Mutations in a minibinder against a CASTOR ACT domain-containing protein

The target was a CASTOR ACT domain-containing protein from Agaricomycetes, possibly a single domain of it, with this sequence: MSVTREHPCLRLSVLPGVFYVRKVQEVPADVLRRIAEEPQSLLSITRTLEEISIVGQCTVEEESEGEWKCIKIAGPMPFELTGILGGLLEPLKQANIGIFAISTWNTDYCLVPKGRIEDAVVTLTQDGWFF

The site centered on a helix near the target's C terminus and the aromatic tail that follows it. The binder had 71 residues and began as: RRMYAVRFDTEDGSFTVTVARLRSGSPRAYVLIIEDDDGDYDVAYAKDEDEIRELLPDQAAAILELLRENQ

The predicted pose of the binder on its target:
Amino acid sequence: MSVTREHPCLRLSVLPGVFYVRKVQEVPADVLRRIAEEPQSLLSITRTLEEISIVGQCTVEEESEGEWKCIKIAGPMPFELTGILGGLLEPLKQANIGIFAISTWNTDYCLVPKGRIEDAVVTLTQDGWFF
Amino acid sequence: RRMYAVRFDTEDGSFTVTVARLRSGSPRAYVLIIEDDDGDYDVAYAKDEDEIRELLPDQAAAILELLRENQ
Repeated sequence: MSVTREHPCLRLSVLPGVFYVRKVQEVPADVLRRIAEEPQSLLSITRTLEEISIVGQCTVEEESEGEWKCIKIAGPMPFELTGILGGLLEPLKQANIGIFAISTWNTDYCLVPKGRIEDAVVTLTQDGWFF
Repeated sequence: RRMYAVRFDTEDGSFTVTVARLRSGSPRAYVLIIEDDDGDYDVAYAKDEDEIRELLPDQAAAILELLRENQ
């Protein structure tokens, strides 16, 4: 199955706010409360045998310390679609824009350095994506 | 890749427009990225300079001057 990049499920958006990526020794209590009790634009906690990694939106006070902006693919995407995340990431790699990507059940989120967000938008638009 | 940014301070608030030319031409010859004071981004496209004037009538003269000076 192929889907054009004009399809609504492939629409990109720049999420409001600034995001962090942190490695922690234990999940902070406020993060546990937020994931359990509050809607979030993006909050991800990944635990492996080797690390706990957290991606979340900075508070207004934290924004000077945050390093990332987030581009979201609208989704939901049928699992039959292949190559969607790769097609997003390849033009960013060609433009030397660092990325941190998170896939969920519905879609993908791509973090880019906050100082590169405009370049990322132009790069993706030039490659045929729509915001 | 060449992008040009200009900040506008109005009575209703401030925002920054970043504009770039695209190789694709019409209908997306230009991309405009509009960042408000809250850090929220909106993205718009224009097929030509007249469409930039329609999208941002009060700001277009400054935007177009930057584009022309950097051609």

All structures were predicted, and changes in binding were judged by computation rather than by experiment.

In the starting model, the binder's Ala20, Val31, Ile33 and Val43 covered Val121 and Val122 of the target helix. The binder's Arg1, Met3 and Tyr41 met the acidic end of that helix, at Glu118 and Asp119, while its Leu22, Arg23, Arg28 and Tyr45 engaged the target from Thr125 to Phe131. Each round mutated the baseline, meaning the best binder design so far, and was compared with it.

Round 1 put leucine in place of Arg1 and arginine in place of Ile33, and the variant was predicted to bind far worse. Arg1 had formed a salt bridge with target Asp119, and Ile33 had rested against target Glu118 and Val121. No reliable bound structure emerged, but a long, charged side chain may have fitted poorly against the valine.

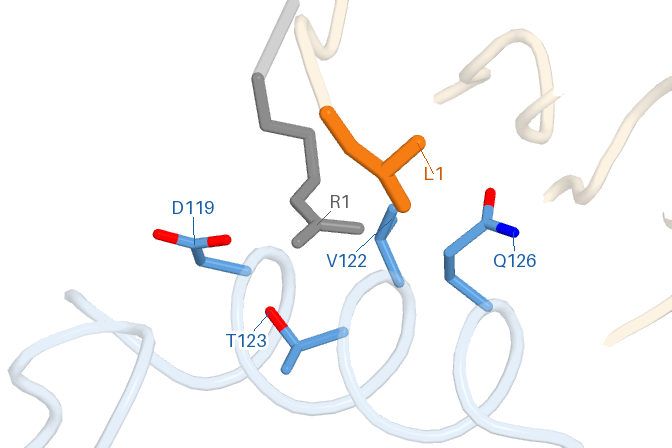
Leucine (orange) in place of Arg1 (gray), overlaid on the earlier pose, with target Asp119, Val122, Thr123 and Gln126 in blue. Here and below, any dashes link polar atoms that lie close in one sampled model; a bond that most other predictions lack is treated as absent in the text.

Round 2, with glutamate in place of Leu22 and threonine in place of Val43, was strongly disfavored by the calculation. Leu22 had touched target Gln126, and Val43 had sat against target Val121 and Phe131. The variant could not be placed with confidence. Both mutations made nonpolar contact residues more polar, which plausibly raised the cost of burying them.

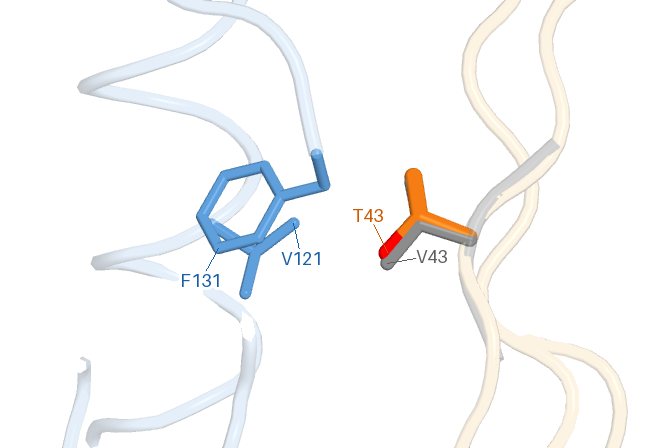
Threonine in place of Val43, overlaid on the earlier pose, with target Val121 and Phe131.

In round 3, threonine in place of Arg28 and alanine in place of Val31 gave a much poorer predicted binder. Arg28 had hydrogen-bonded to the target backbone at Thr125 and Trp129 and leaned on Phe130, while Val31 had covered target Val122 and Thr125. The shorter side chains may have fallen short of these partners, although the new complex was too uncertain to show this.

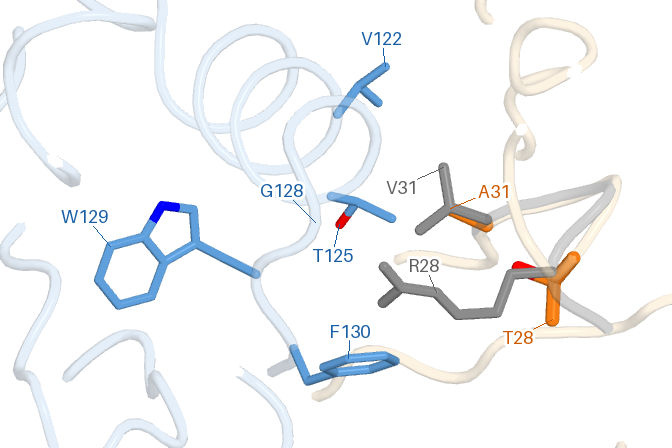
Threonine in place of Arg28 and alanine in place of Val31, with target Val122, Thr125, Trp129 and Phe130.

Round 4 combined glycine in place of Arg1 with arginine in place of Ile33 and was computed to be highly unfavorable. Glycine removed the side chain that had reached target Asp119, Val122 and Thr123, and no dependable pose was found. Arg33, shared with round 1, was a natural suspect, but both variants had also lost Arg1.

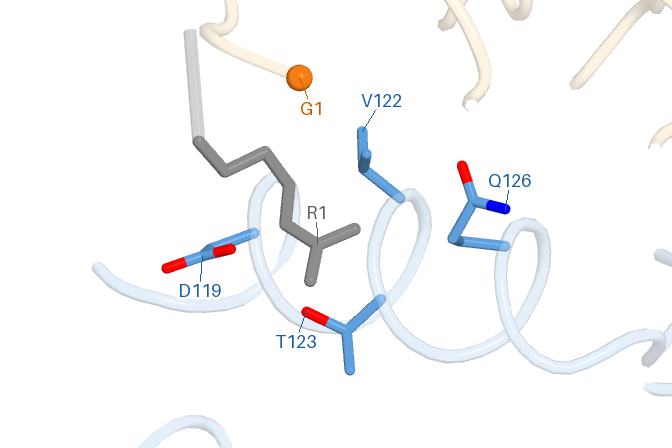
Glycine in place of Arg1, overlaid on the earlier pose, with target Asp119, Val122 and Thr123.

Round 5 introduced glutamine in place of Arg1 and alanine in place of Asp37, and the design was predicted to bind better. The salt bridge gave way to hydrogen bonds from Gln1 to target Thr123 and to both the side chain and backbone of Asp119, with the Val122 contact retained. An amide can both donate and accept hydrogen bonds, which may have suited this spot. Position 37 had no lasting target contact in either form, though removing its charge could also have mattered. Both mutations entered the baseline.

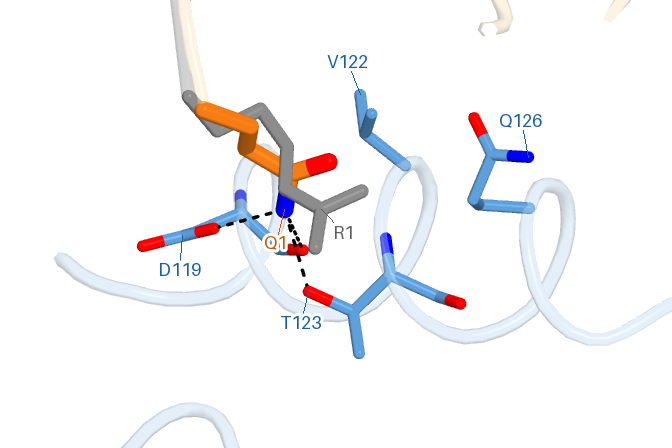
Glutamine in place of Arg1, with target Asp119, Val122 and Thr123.

In round 6, glutamine in place of Arg23 and leucine in place of Val43 were predicted to be very damaging. Gln23 kept the backbone hydrogen bond to target Gln126, and Leu43 still met target Val121 and Phe131, but binder Val31 lost target Thr125. The larger leucine may have shifted the sheet, although the contacts hardly explained so large a decline.

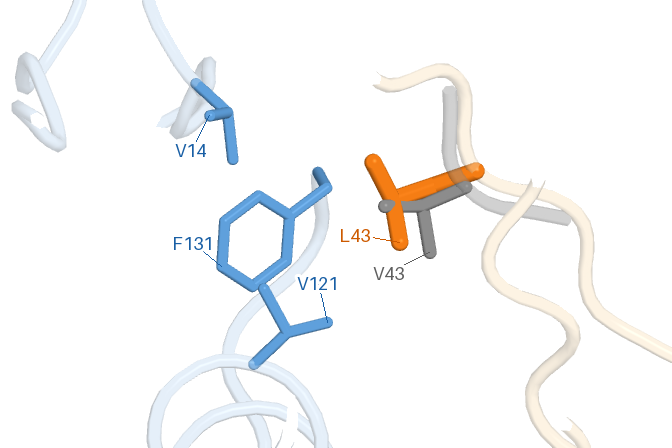
Leucine in place of Val43, with target Val14, Val121 and Phe131.

Round 7 put glutamine in place of Leu22 and isoleucine in place of Val31, yielding a far poorer predicted binder. In the baseline, Leu22 lay against target Thr125 and Gln126, and Val31 against Val122 and Thr125. The variant had no trustworthy pose. As in round 2, a polar residue at position 22 was a possible cause.

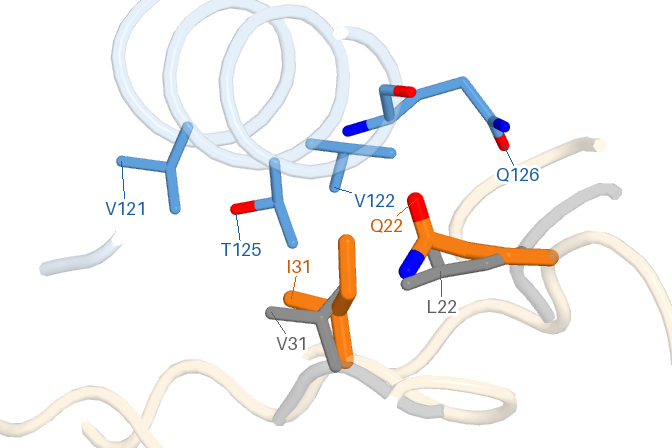
Isoleucine in place of Val31 and glutamine in place of Leu22, overlaid on the earlier pose, with target Val122, Thr125 and Gln126.

Histidine in place of Leu22 and leucine in place of Asp38, in round 8, were strongly disfavored by the calculation. His22 still touched target Thr125 and Gln126, and position 38 remained without a stable partner. However, binder Arg23 lost its backbone hydrogen bond and packing with target Gln126, and binder Val31 lost target Val122. The ring may have displaced its neighbors while keeping its own contacts.

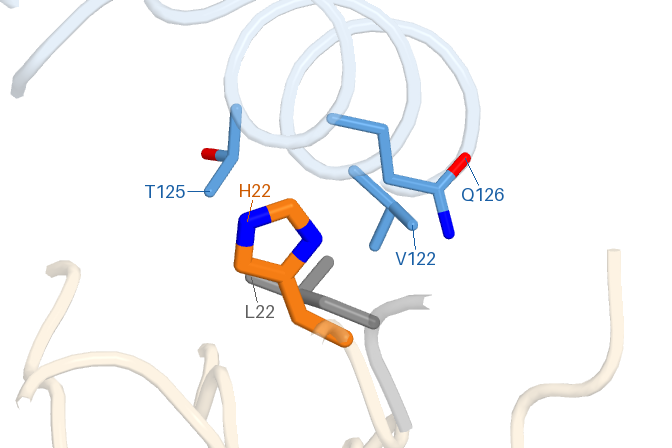
Histidine in place of Leu22, with target Val122, Thr125 and Gln126.

With tyrosine in place of Arg23 and tryptophan in place of Tyr45, the round 9 design was predicted to bind much worse. Tyr23 preserved the contacts with target Gln126. Trp45 lay against target Phe130, giving up tyrosine's contact with Thr125 and its hydrogen bond to the Phe131 backbone. The binder's Gln1, Thr18 and Leu22 also lost contacts, suggesting a disturbance across the interface.

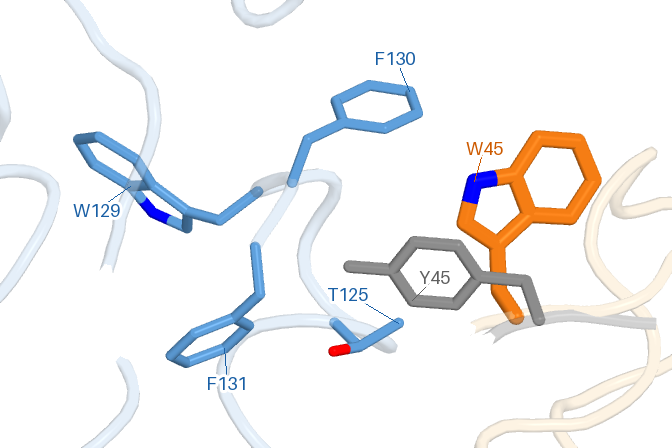
Tryptophan in place of Tyr45, with target Thr125, Phe130 and Phe131.

Round 10 paired glutamate in place of Arg28 with phenylalanine in place of Tyr41 and was computed to be very unfavorable. Glu28 kept none of arginine's hold on the target tail. Phe41 stayed on target Val14 and Ile117 and reached Val121, but lost Lys69 and Glu118, having no hydroxyl to bond with the latter. Binder Asp40 also left target Pro16. A new backbone hydrogen bond from binder Arg21 to target Gln126 apparently did not compensate.

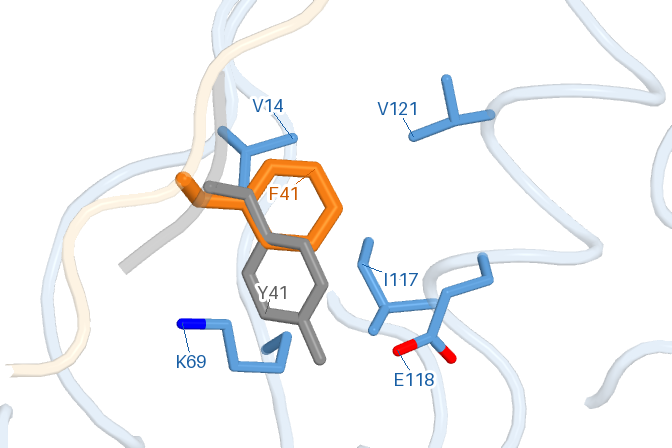
Phenylalanine in place of Tyr41, with target Val14, Lys69, Ile117, Glu118 and Val121.

In round 11, isoleucine in place of Arg28 and threonine in place of Gly39 were predicted to be damaging. Thr39 gained a backbone hydrogen bond to target Lys69, but Ile28 only grazed target Phe130 and could not replace arginine's hydrogen bonds. Binder Leu22 and Asp40 also parted from target Thr125 and Pro16, respectively. These losses seemed to outweigh the gain.

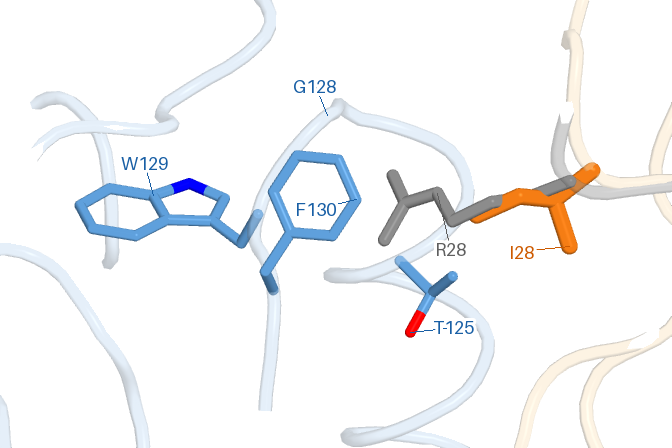
Isoleucine in place of Arg28, with target Thr125, Trp129 and Phe130.

Round 12, with leucine in place of Gln1 and phenylalanine in place of Tyr45, produced a far poorer predicted binder. The mutations removed the groups that had hydrogen-bonded to target Asp119, Thr123 and the Phe131 backbone. Losing polar anchors on both helix and tail could explain why no convincing complex was obtained.

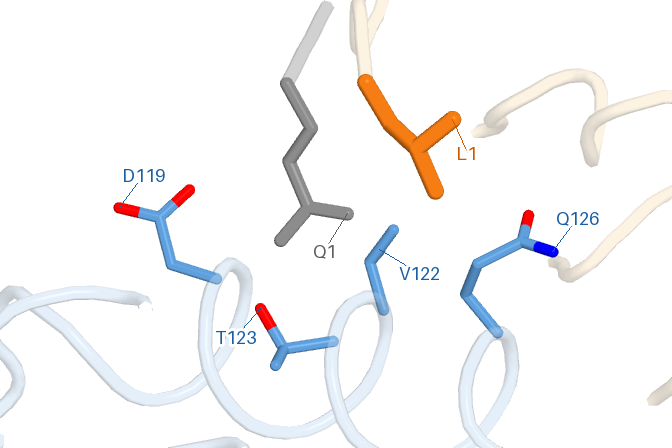
Leucine in place of Gln1, with target Asp119, Val122 and Thr123.

Round 13 put serine in place of Met3 and alanine in place of Tyr41, and the variant was predicted to bind worse. Met3 had spanned target Glu118, Asp119 and Val122, whereas serine only brushed the last two. Ala41 retained just a faint contact with target Val14, and binder Gln1 lost a hydrogen bond to target Asp119. Although binder Glu35 now met target Glu118, the truncations probably left this end of the site poorly covered.

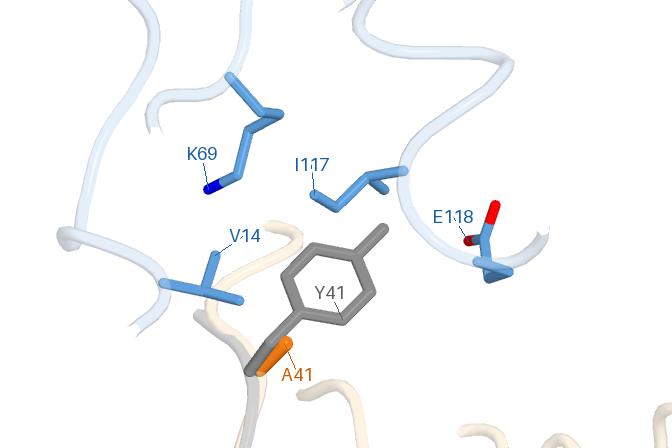
Alanine in place of Tyr41, with target Val14, Lys69, Ile117 and Glu118.

In round 14, tyrosine in place of Arg28 and valine in place of Ile33 were favored by the calculation. Tyr28 lacked arginine's hydrogen bonds but stayed against target Phe130, a natural partner for an aromatic ring. Val33 kept target Glu118 and Val121 with less bulk, and binder Arg21 gained a backbone hydrogen bond to target Gln126. Covering Phe130 may thus have mattered more than the lost bonds, though either mutation could have driven the gain. Both were carried forward.

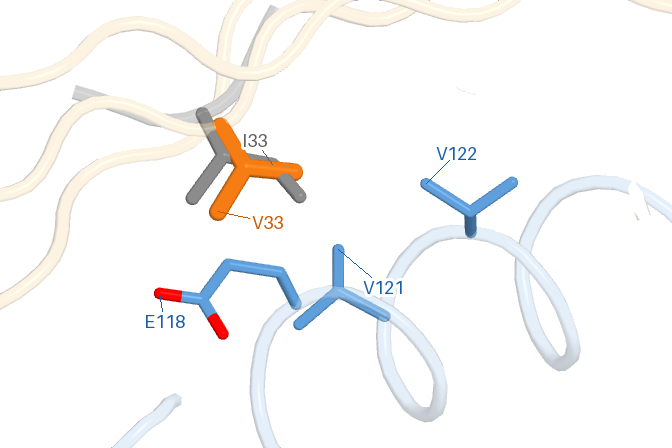
Valine in place of Ile33, with target Glu118, Val121 and Val122.

Round 15 introduced tyrosine in place of Glu35 and phenylalanine in place of Tyr45 and was computed to be highly unfavorable. Replacing Glu35 removed a negative charge near target Glu118, yet the binder had no well-defined position. As in rounds 9 and 12, the hydroxyl that bonded to the target's Phe131 backbone was missing, a plausible common cause.

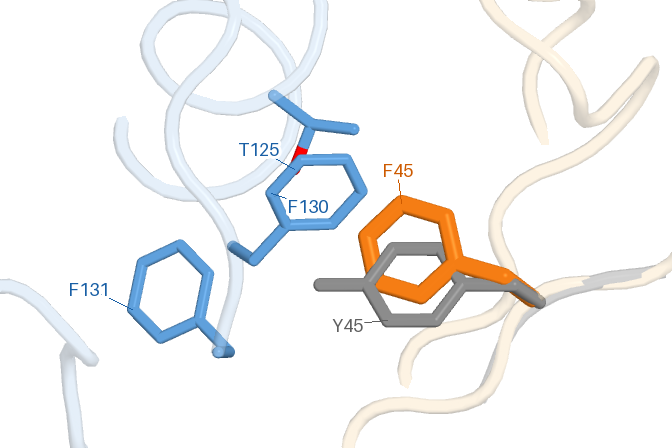
Phenylalanine in place of Tyr45, overlaid on the earlier pose, with target Thr125, Phe130 and Phe131.

Proline in place of Ser24 and leucine in place of Ser26, in round 16, were predicted to be advantageous. Neither serine had engaged the target consistently, nor did Pro24, but Leu26 reached target Gln126. Binder Arg23 exchanged packing against Gln126 for a hydrogen bond to its backbone. Binder Asp40 gained a salt bridge with target Lys69 and Tyr45 a hydrogen bond to target Thr125, which Val31 no longer touched. Proline may have stiffened the loop while leucine added surface. Both joined the baseline.

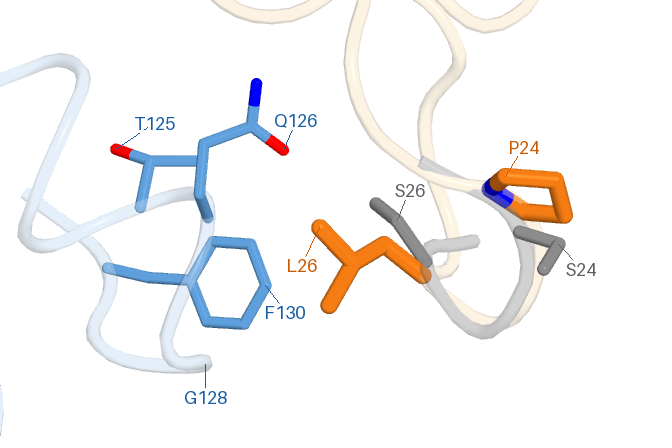
Leucine in place of Ser26 and proline in place of Ser24, with target Thr125, Gln126, Gly128 and Phe130.

In round 17, proline in place of Ala5 and isoleucine in place of Val31 were predicted to be tolerated, with essentially no change. Position 5 still had no regular partner. Ile31 kept target Val122 and added Thr125, perhaps offsetting the loss of the Asp40 salt bridge and the Tyr45 hydrogen bond gained in round 16. This tolerance pointed toward Gln22 as the likelier problem in round 7. Neither mutation was kept.

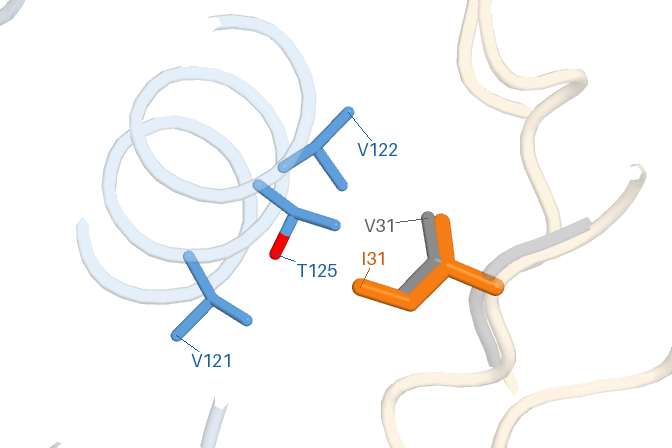
Isoleucine in place of Val31, with target Val121, Val122 and Thr125.

Round 18, with glutamine in place of Met3 and leucine in place of Tyr41, was disfavored by the calculation. Gln3 held target Asp119 and Val122 but not Glu118, and Leu41 reached only target Ile117. Binder Val31 regained target Thr125, while Tyr45 lost its hydrogen bond there. Leucine apparently lacked the reach and polar tip needed to stand in for tyrosine.

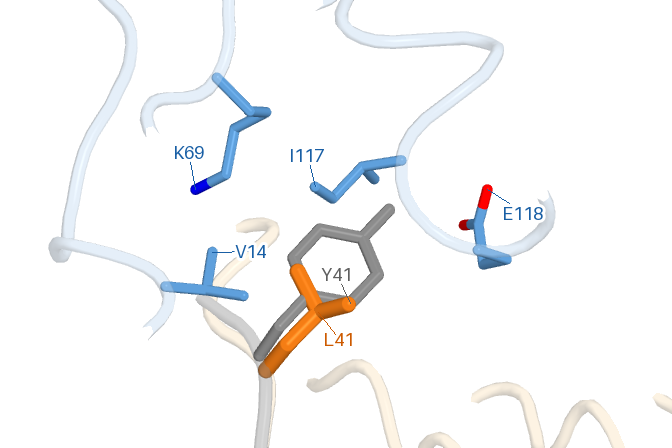
Leucine in place of Tyr41, with target Val14, Lys69, Ile117 and Glu118.

Round 19 put isoleucine in place of Leu22 and aspartate in place of Glu35, giving a poorer predicted binder. The shorter Asp35 withdrew from the like charge of target Glu118, and binder Leu26 gained target Gly128. However, Ile22 kept target Thr125 without Gln126, and binder Tyr41 lost target Val14. Shape, as well as nonpolar character, may therefore have counted at position 22.

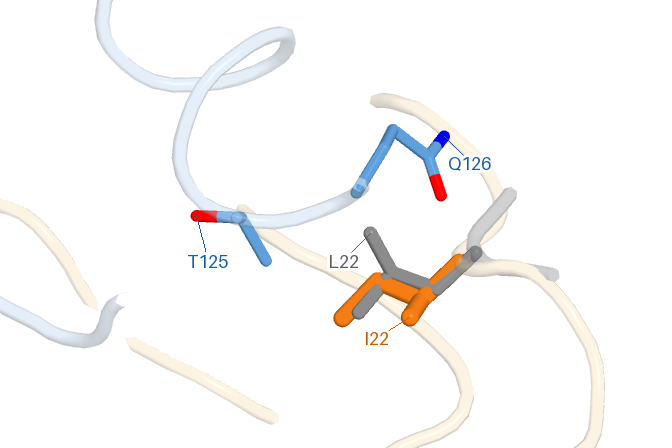
Isoleucine in place of Leu22, with target Thr125 and Gln126.

The best design came from round 16 and was predicted to bind far better than the start. It carried Gln1, Pro24, Leu26, Tyr28, Val33 and Ala37, in this sequence: QRMYAVRFDTEDGSFTVTVARLRPGLPYAYVLVIEDADGDYDVAYAKDEDEIRELLPDQAAAILELLRENQ

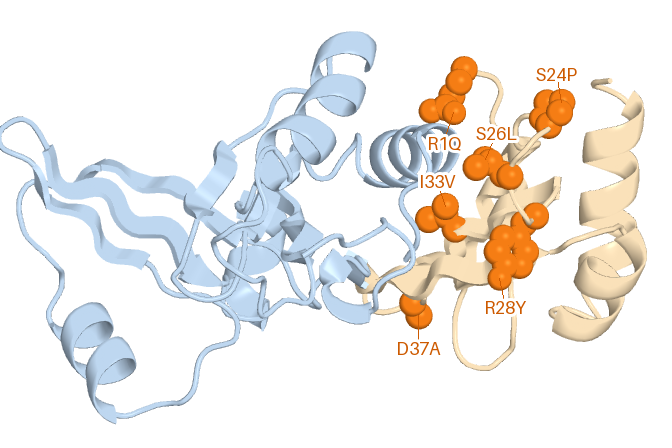
The final complex, with the target in pale blue, the binder in pale orange and side chains that differ from the start as orange spheres.

Because mutations came in pairs, preferences at single positions remained inferences. Over the target's Val121 and Val122, the predictions favored a compact nonpolar binder surface of Ala20, Val31, Val33 and Val43, with isoleucine tolerated at 31. They favored tyrosines on either side. Binder Tyr41 joined packing against target Val14, Lys69 and Ile117 with a hydrogen bond to Glu118, and binder Tyr45 bonded to target Thr125 and the Phe131 backbone.

Around this core, the favored designs had glutamine at position 1 to bond with target Asp119 and Thr123, methionine at 3 along the helix, tyrosine at 28 against target Phe130, and aspartate at 40 near target Lys69. Target Gln126 was held by leucines at 22 and 26 and by backbone hydrogen bonds from positions 21 and 23, beside proline at 24.

The predictions disfavored every variant that replaced the binder's Met3, Leu22, Tyr41, Val43 or Tyr45, even conservatively. They also weighed against designs with arginine at 33, alanine at 31, leucine or glycine at 1, or a residue at 28 that failed to cover target Phe130.